Antibody variants against a STAS domain-containing protein

The binder covers a largely helical face of a STAS domain-containing protein from Pseudonocardiaceae, along with the neighbouring loops. This surface mixes hydrophobic side chains with polar and charged ones. All structures and binding effects described here are computed, and none are measured.

Target sequence: MSAPRELSLTWTSPAPDVVTVAPDGDLDYATSDALADAVAALLDERPGIRELRIDCAGIEYCDSYGLSSLLMVRRRTHAAGVVLHLNNRSGALERLLRVTSTLEHLTGAGGSAREQKLDT

Starting antibody Fv: VH: QVQLVQSGAEVKKPGSSVKVSCKASGGTSSGGIYSWVRQAPGQGLEYLGYIFRKVDTPNYNEKFKGRVTITADKSTSTAYMELSSLRSEDTAVYYCARLEFDMRTADAALDVWGQGTMVTVSS VL: DVVMTQSPLSLPVTLGQPASISCRSSQSLVDSKGTNWLNWFQQRPGQSPRRLIYKASKRDSGVPDRFSGSGSGTDFTLKISRVEAEDVGVYYCMQEKGFPFTFGQGTKLEIK

The two are predicted to dock like this:
């Protein structure tokens, strides 16, 4: 029987100015600061990054604390001029973002509005 | 565990503003989403909007956009709702309520409510 | 906005008898996974609302098992198998499929 998961972060850099992070586990009260803090540290250490991709496939749980962490990531990347992507969102995560009206804000950069239309 | 305590009743004139507070206490009351709902006398419930307290990010029912401002103060665990340009039809009990939702249940289910604040708008 | 319509608006019931409250939505509340985003709230006289049922049929913590919810899509029902004195109050359905969340008009349950 699996125990409740902790959050682990896997980092890759598909290009010198592009970073991908793949969270695996839960975004909740206990873990939500870990993602936001790791992104802040990344942005401080690598100011030449133009794009951050979050691979959401491994996010098994997200609550209001987890969503607040994603909003903080958006705030920090936006302030740094870094384009944010939330790739591979599950249907459950997608619904959470839609019901809270945060989907367009978190998926950024103008292109999301057109893709949202296609999704509906 | 979490309790929401609201400020006291207000009597206001048309055209003025009211600011209602909602203080969270008990348990781990940091973070979360605070909602505002009103109930006019003898009427049903109407949702005004909410705020992500941790990141001070509000979202408003379009019907009230431009007149309602929802804010939060993390240091005092208090959320605020301000309604401007008051009219007699704004007379209501104003409730704060906590949203709790997650990916598994995805229920945004107003699980904890404040005691309500009566706002009376009369000339 | 999704319009929620309750019936009846007034429900006098004899103690110990069943009660049934209907809620209809102007749009389907079921998602692609089959989940119905419909809640029921109870508001006792002089009190704040309290959630009873979420996801159309799931009882909230501490809600007596005489309360049950059913329905799917656009038609939902709250049932009380045996009405007790403390059940007096107004009952609301609420949709949470999309923002803004919207409520029915309420059903006032009274003991006759």
């Amino acid at each position: 029987m699996s125990a409740p998961r902790e959050l682990s972060l896997t980092w890759t850099s598909p290009a010198p100015d592009v970073v991908t992070v793949a969270p695996d586990g839960d975004l909740d009260y206990a873990t939500s600061d870990a993602l936001a803090d790791a992104v802040a540290a990344l942005l401080d250490e690598r100011p030449g990054i133009r794009e951050l991709r979050i691979d959401c496939a491994g996010i098994e749980y997200c609550d209001s604390y987890g969503l607040s962490s994603l909003l903080m990531v958006r705030r920090r990347t936006h302030a740094a001029g870094v384009v944010l992507h939330l790739n591979n969102r599950s249907g459950a995560l997608e619904r959470l973002l839609r019901v809270t009206s945060t989907l367009e804000h978190l998926t950024g950069a103008g292109g999301s509005a057109r893709e949202q239309k296609l999704d509906t | 565990q979490v309790q929401l305590v609201q400020s006291g009743a207000e009597v206001k004139k048309p055209g003025s503003s009211v600011k209602v507070s909602c203080k969270a206490s008990g348990g781990t009351s940091s973070g979360g989403i605070y909602s505002w709902v009103r109930q006019a006398p003898g009427q049903g419930l109407e949702y005004l909007g909410y705020i992500f307290r941790k990141v001070d990010t509000p979202n408003y029912n379009e019907k009230f956009k431009g007149r309602v401002t929802i804010t939060a103060d993390k240091s005092t665990s208090t959320a605020y709702m301000e309604l401007s340009s008051l009219r007699s039809e704004d007379t209501a009990v104003y409730y704060c309520a906590r949203l709790e939702f997650d990916m598994r249940t995805a229920d945004a289910a107003l699980d904890v409510w404040g005691q309500g604040t009566m706002v009376t708008v009369s000339s | 906005d999704v319009v929620m319509t309750q019936s009846p608006l007034s429900l006098p019931v004899t103690l110990g008898q069943p009660a049934s409250i209907s809620c209809r939505s102007s749009q389907s509340l079921v998602d692609s996974k089959g989940t119905n985003w419909l809640n029921w709230f109870q508001q006792r006289p002089g009190q704040s609302p309290r959630r009873l049922i979420y996801k159309a049929s799931k009882r909230d913590s501490g809600v007596p098992d005489r309360f049950s919810g059913s329905g799917s899509g656009t038609d939902f029902t709250l049932k009380i198998s045996r009405v007790e004195a403390e059940d007096v109050g107004v009952y609301y359905c609420m949709q949470e499929k999309g923002f803004p969340f919207t409520f029915g008009q309420g059903t006032k349950l009274e003991i006759k």

Binder residues are marked HC for the heavy chain or LC for the light chain, and unmarked residues belong to the target. Numbering is sequential along each chain and follows no antibody scheme. Each variant is made from the running best and compared with it, beginning with the starting Fv.

Problem 1. HC K54, in CDR-H2, forms a salt bridge with D33 and rests against S68. Is the HC K54Y variant predicted to be a stronger binder?

Solution. No, it is predicted to be weaker, and the starting Fv stays. The variant cannot be placed reliably on the target, so its contacts are unknown. A neutral tyrosine cannot form the salt bridge, which may account for the loss.

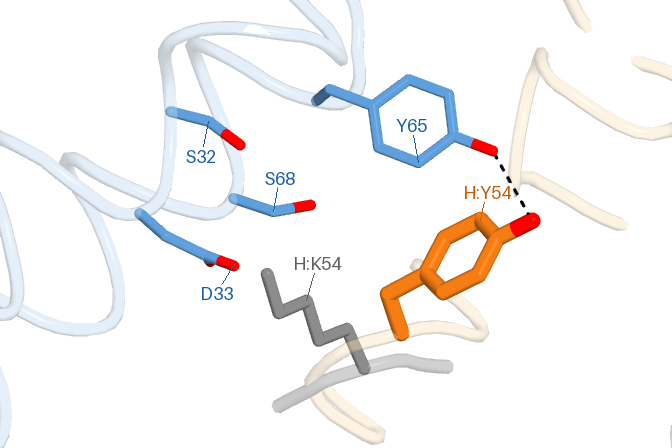
HC K54Y with S32, D33, Y65 and S68, showing the old side chain in gray, the new one in orange and target residues in blue. Throughout, dashed lines are the polar contacts of just the one model drawn; only those that persist from model to model count as bonds in the text.

Problem 2. HC F101, in CDR-H3, lies against L96 and T100 and shares a backbone hydrogen bond with S64. Does the HC F101L variant lose predicted affinity for the target?

Solution. No, it gains a great deal of predicted affinity and becomes the running best. The leucine gives up the hydrogen bond, keeps L96 and T100, and adds D63. HC M103 now reaches L96, HC A108 meets V99 and LC E96 forms a salt bridge with R95, although HC D102 leaves D63 and HC M103 leaves E60. The smaller hydrophobic side chain probably lets the surrounding loops settle more closely.

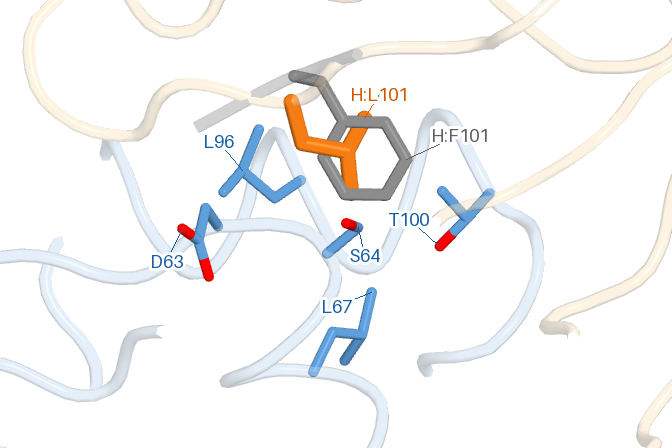
HC F101L with D63, S64, L67, L96 and T100.

Problem 3. LC W37, in CDR-L1, leans on R95. Is LC W37E bad news for predicted binding?

Solution. Yes, predicted binding suffers badly, and the tryptophan stays. The glutamate does form a salt bridge with R95, but HC F52 loses T100, HC L101 loses D63 and HC M103 loses I59. Aromatic rings pair well with arginine's flat, charged end, and an acid that is costly to strip of water may be a poor substitute.

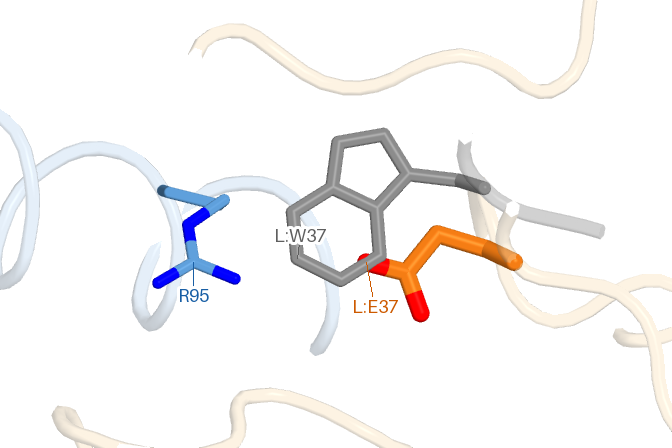
LC W37E with R95.

Problem 4. HC D102, in CDR-H3, touches Y61, while LC F101, in CDR-L3, sits against V99. Is the variant with HC D102P and LC F101Y expected to bind more strongly?

Solution. No, it is expected to bind far more weakly, and both mutations are dropped. Its modelled position is too uncertain to give contacts. Proline may strain the loop, or the added hydroxyl may sit poorly beside V99, but the two effects cannot be separated.

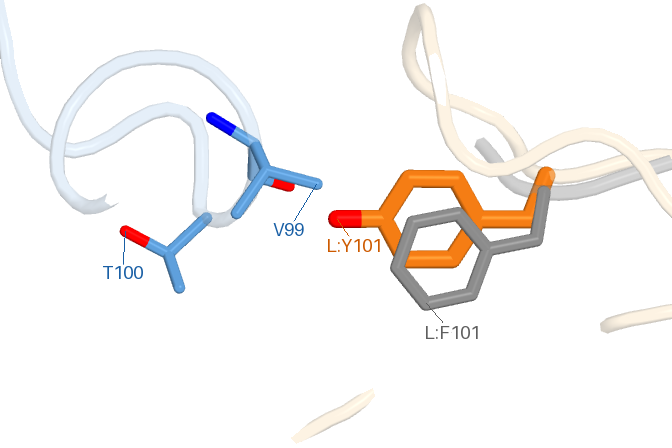
LC F101Y with V99 and T100, the variant laid onto the earlier design's pose.

Problem 5. HC R104, in CDR-H3, contacts Y61 and forms a salt bridge with D26, close to the like charge of R5. Does HC R104Y cost predicted affinity?

Solution. Yes, much predicted affinity is lost, so the arginine stays. The tyrosine touches Y61 and A92 and hydrogen bonds to the E60 backbone, and further hydrogen bonds appear elsewhere. However, HC L101 comes away from D63, L96 and T100. The bulky ring may shift the loop at the expense of more valuable packing.

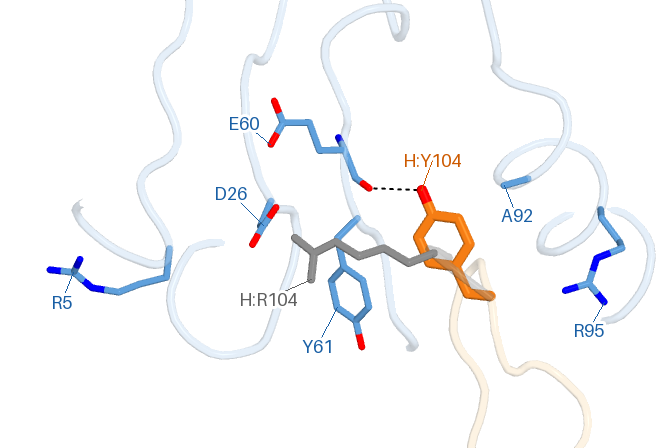
HC R104Y with R5, D26, E60, Y61, A92 and R95.

Problem 6. LC E96, in CDR-L3, holds R95 through a salt bridge and a backbone hydrogen bond. Is LC E96D bad news for modelled binding?

Solution. No, good news: modelled binding rises, and this becomes the running best. Aspartate makes the same two interactions with a side chain one carbon shorter, so the contacts do not explain the gain.

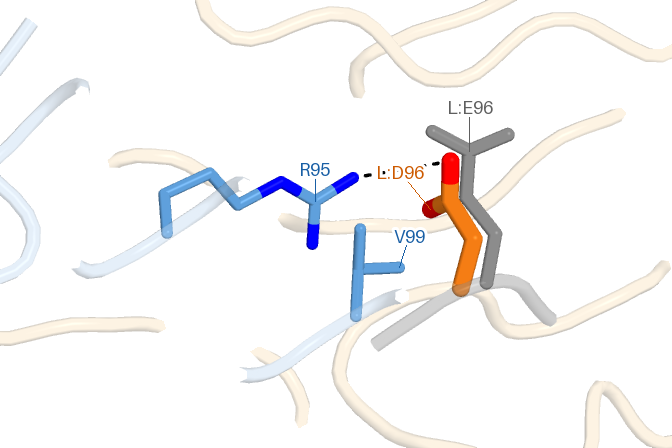
LC E96D with R95 and V99.

Problem 7. HC T57, in CDR-H2, hydrogen bonds to R75, and LC K97, in CDR-L3, only grazes R95. Do HC T57F and LC K97I together make a stronger predicted binder?

Solution. Yes, predicted binding is stronger, and both join the running best. The phenylalanine trades the hydrogen bond for packing against L71 and H105, while the isoleucine still only grazes R95. Covering more hydrophobic surface may help, as may removing a positive charge near R95, but neither mutation is tested alone.

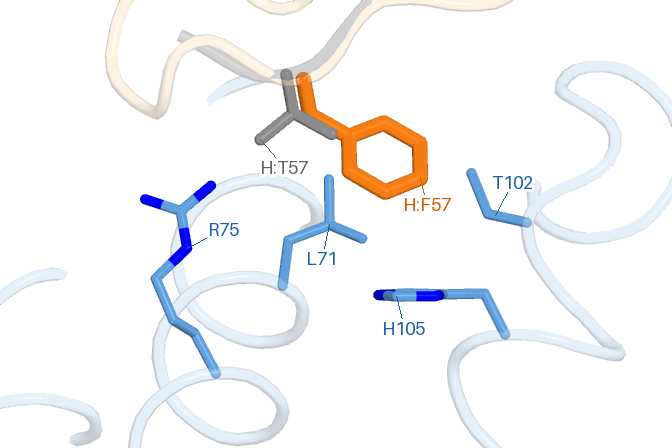
HC T57F with L71, R75, T102 and H105.

Problem 8. In CDR-H2, HC F52 nestles against L67, L71 and T100, and HC D56 brushes R75. Does the variant with HC F52Y and HC D56P lose computed affinity?

Solution. Yes, computed affinity is lost, and neither is kept. The tyrosine retains both leucines but touches S68 in place of T100. The proline rests on R75, while HC V55 loses its backbone hydrogen bond to that arginine. The cause could be a hydroxyl in a hydrophobic spot, a stiffened loop or the removal of an acid near R75.

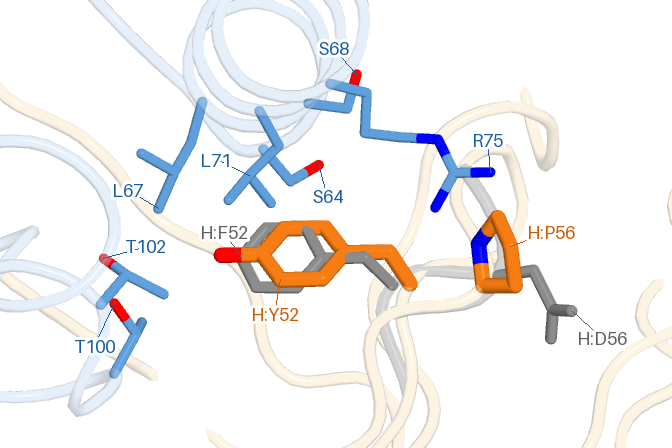
HC F52Y and HC D56P with S64, L67, S68, L71, R75, T100 and T102.

Problem 9. HC T28, in CDR-H1, makes a backbone hydrogen bond to Y65, and HC D102 now only skims Y61, C62 and L96. Are HC T28R and HC D102N bad news for predicted binding?

Solution. No, the prediction is neutral, and the running best stands. The arginine keeps the backbone bond and adds contact with Y29, while the asparagine skims the same residues. The added contact brings no evident benefit in this pairing.

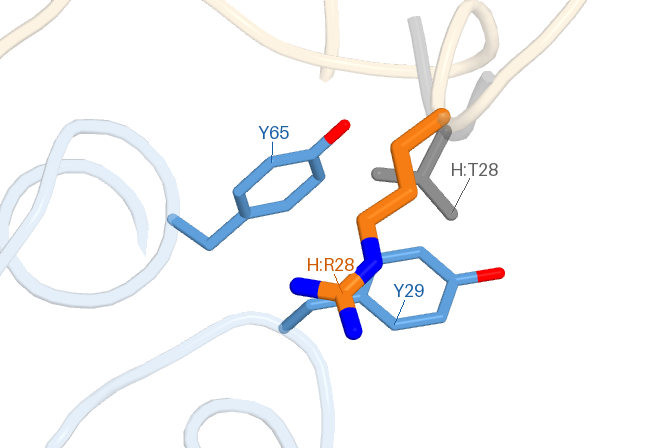
HC T28R with Y29 and Y65.

Problem 10. LC D96 has a salt bridge and a backbone hydrogen bond with R95. Is the reverse mutation, LC D96E, predicted to strengthen binding?

Solution. No, it is predicted to bind about as well, and the aspartate stays. Both interactions persist. Aspartate's earlier advantage does not show in this background, so any preference between the two acids is uncertain.

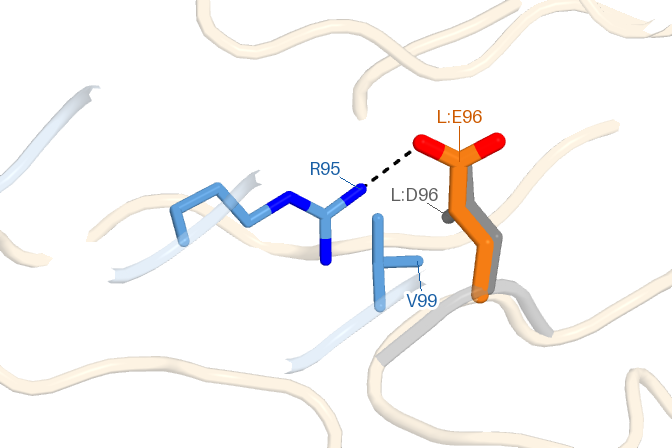
LC D96E with R95 and V99.

Problem 11. LC W37 still rests on R95. Does the LC W37Y variant lose predicted affinity?

Solution. No, predicted affinity is preserved, though the mutation is not carried forward. The tyrosine also lies against R95, while HC A106 loses its packing there. Set beside the glutamate result, this suggests that an aromatic face suits the position better than a negative charge.

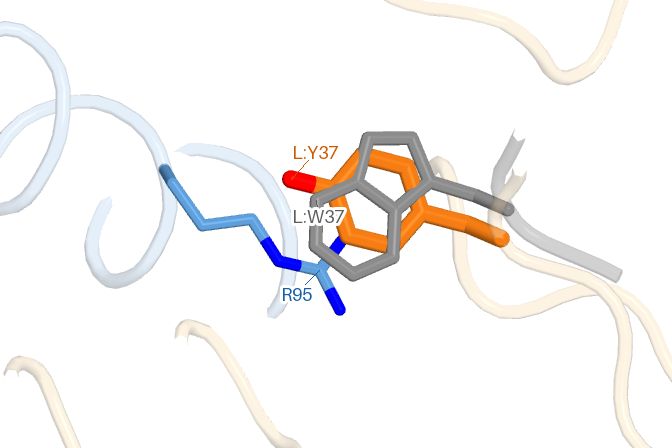
LC W37Y with R95.

Problem 12. LC K33, in CDR-L1, makes only glancing contact with G91. Is LC K33Q bad news for computed binding?

Solution. No, computed binding holds level, and the running best is unchanged. The glutamine has no lasting contact with the target, and HC L101 picks up L67. This position seems too peripheral for the swap to matter.

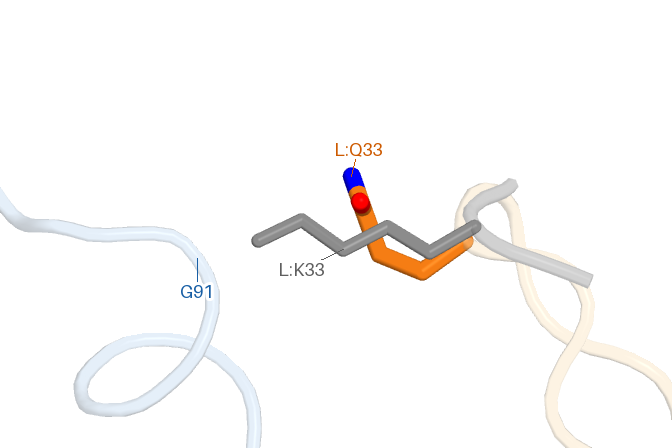
LC K33Q with G91.

Problem 13. HC D102 lies just within reach of Y61, C62 and L96. Does HC D102N alone give a stronger predicted binder?

Solution. No, predicted binding is about the same, and the aspartate remains. Asparagine makes the same faint contacts, so the negative charge appears dispensable.

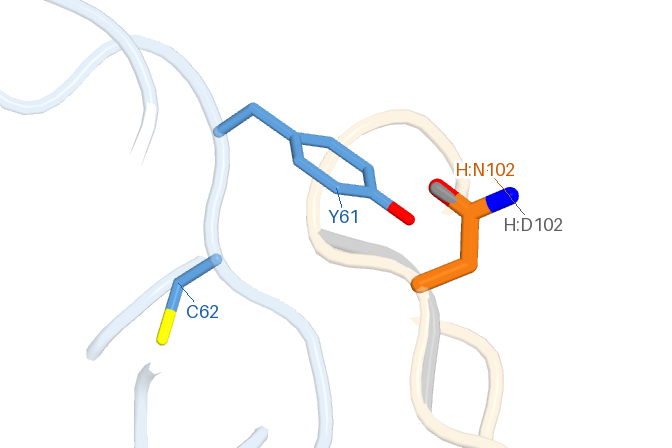
HC D102N with Y61 and C62.

Problem 14. HC T28 has its backbone hydrogen bond to Y65, and HC R104 touches Y61 near R5, now without a salt bridge to D26. Does the variant with HC T28V and HC R104T lose modelled affinity?

Solution. No, modelled affinity is preserved, but neither mutation is adopted. The valine only brushes Y65, the threonine keeps Y61 without the charge repulsion, and HC G31 gains a backbone hydrogen bond to S64. Gains and losses may cancel. Arginine seems inessential here, which fits the idea that tyrosine's bulk causes the earlier loss.

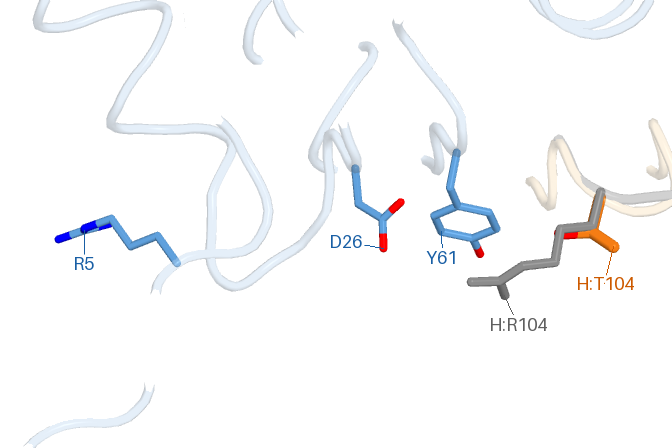
HC R104T with R5, D26 and Y61.

Problem 15. HC Y50, in CDR-H2, presses on T100 and hydrogen bonds to its backbone, while LC I97 grazes R95. Are HC Y50T and LC I97V bad news for predicted binding?

Solution. No, the predicted effect is neutral, and the running best stays. The threonine makes no consistent contact, and the valine lightly touches R95 and V99. HC N59 gains S101, while HC A106 and HC A108 lose their packing against R95 and V99, respectively. The contacts do not explain why these losses cost so little.

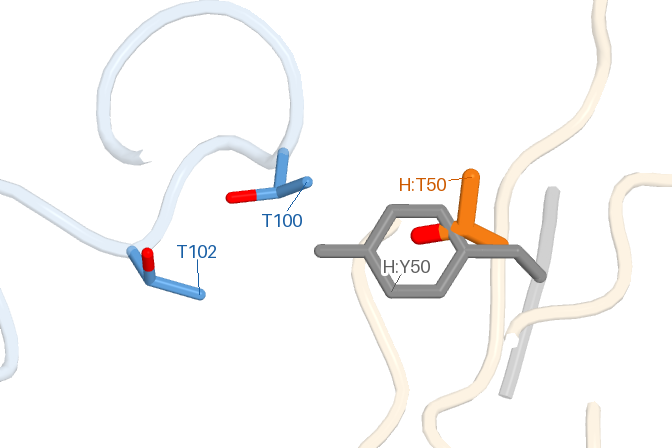
HC Y50T with T100 and T102.

Problem 16. LC F99, in CDR-L3, sits against S101. Is the LC F99W variant expected to be a stronger binder?

Solution. No, it is expected to bind about as well, and it is not kept. The larger ring still meets only S101, so its extra surface apparently goes unused.

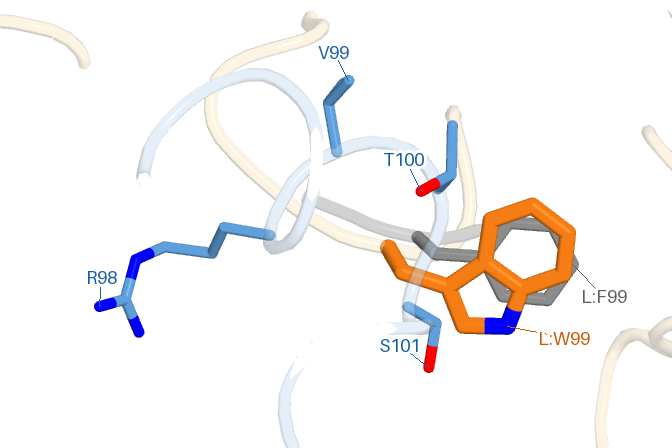
LC F99W with R98, V99, T100 and S101.

Problem 17. The ring of LC W37 lies against R95. Does the LC W37L variant lose predicted affinity?

Solution. Yes, predicted affinity is lost, and the tryptophan stays. The leucine scarcely reaches R95. HC D102 gains contacts with Y61 and D63, but HC L101 loses D63 and HC M103 loses E60 and L96. Hydrophobicity alone seems insufficient, since tyrosine substitutes for tryptophan while leucine and glutamate do not.

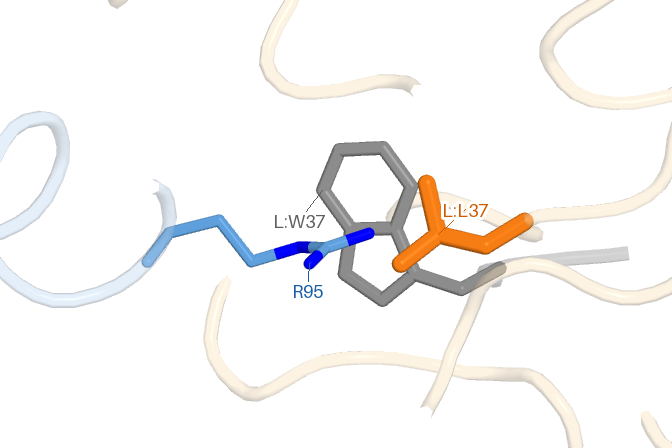
LC W37L with R95.

The best design overall is the variant from Problem 7, carrying HC T57F, HC F101L, LC E96D and LC K97I. It is predicted to bind far better than the starting Fv, and its interface is modelled with confidence.

Final sequence: VH: QVQLVQSGAEVKKPGSSVKVSCKASGGTSSGGIYSWVRQAPGQGLEYLGYIFRKVDFPNYNEKFKGRVTITADKSTSTAYMELSSLRSEDTAVYYCARLELDMRTADAALDVWGQGTMVTVSS VL: DVVMTQSPLSLPVTLGQPASISCRSSQSLVDSKGTNWLNWFQQRPGQSPRRLIYKASKRDSGVPDRFSGSGSGTDFTLKISRVEAEDVGVYYCMQDIGFPFTFGQGTKLEIK

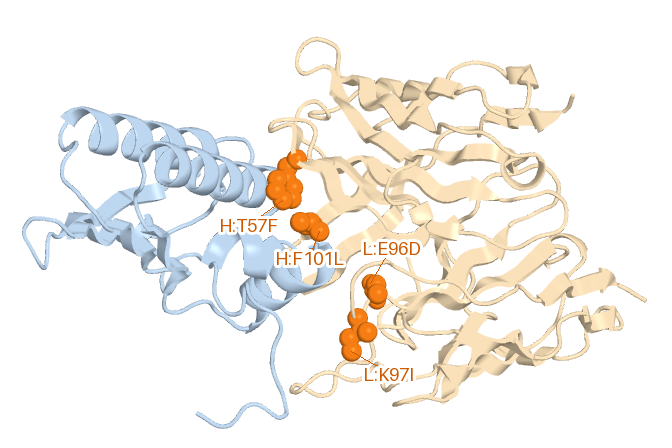
The whole final complex, with the target in pale blue, the binder in pale orange and the side chains that differ from the start as orange spheres.

The predictions favor a hydrophobic CDR-H3 that fits closely. Leucine in place of phenylalanine at HC 101, against D63, L96 and T100, gives the largest gain. HC M103 spans I59 to C62, A92, L93 and L96 and looks central, although no variant tests it. In CDR-H2, the favored arrangement gathers HC F52, HC V55 and HC F57 around L71 and pairs HC K54 with D33, with HC F57 tested only alongside LC I97.

On the light chain, the predictions favor meeting R95 with an aromatic ring at LC 37, tryptophan or tyrosine, while either acid at LC 96 supplies the salt bridge. There is room for the tested alternatives at HC 28, HC 50, LC 33 and LC 99, and for asparagine at HC 102 and threonine at HC 104, though some of these are seen only in pairs.

The predictions argue against glutamate or leucine at LC 37, tyrosine at HC 54 or HC 104, and the pairs HC F52Y with HC D56P and HC D102P with LC F101Y. On this surface, a new salt bridge or hydrogen bond does not appear to repay disturbed packing around HC L101 and HC M103.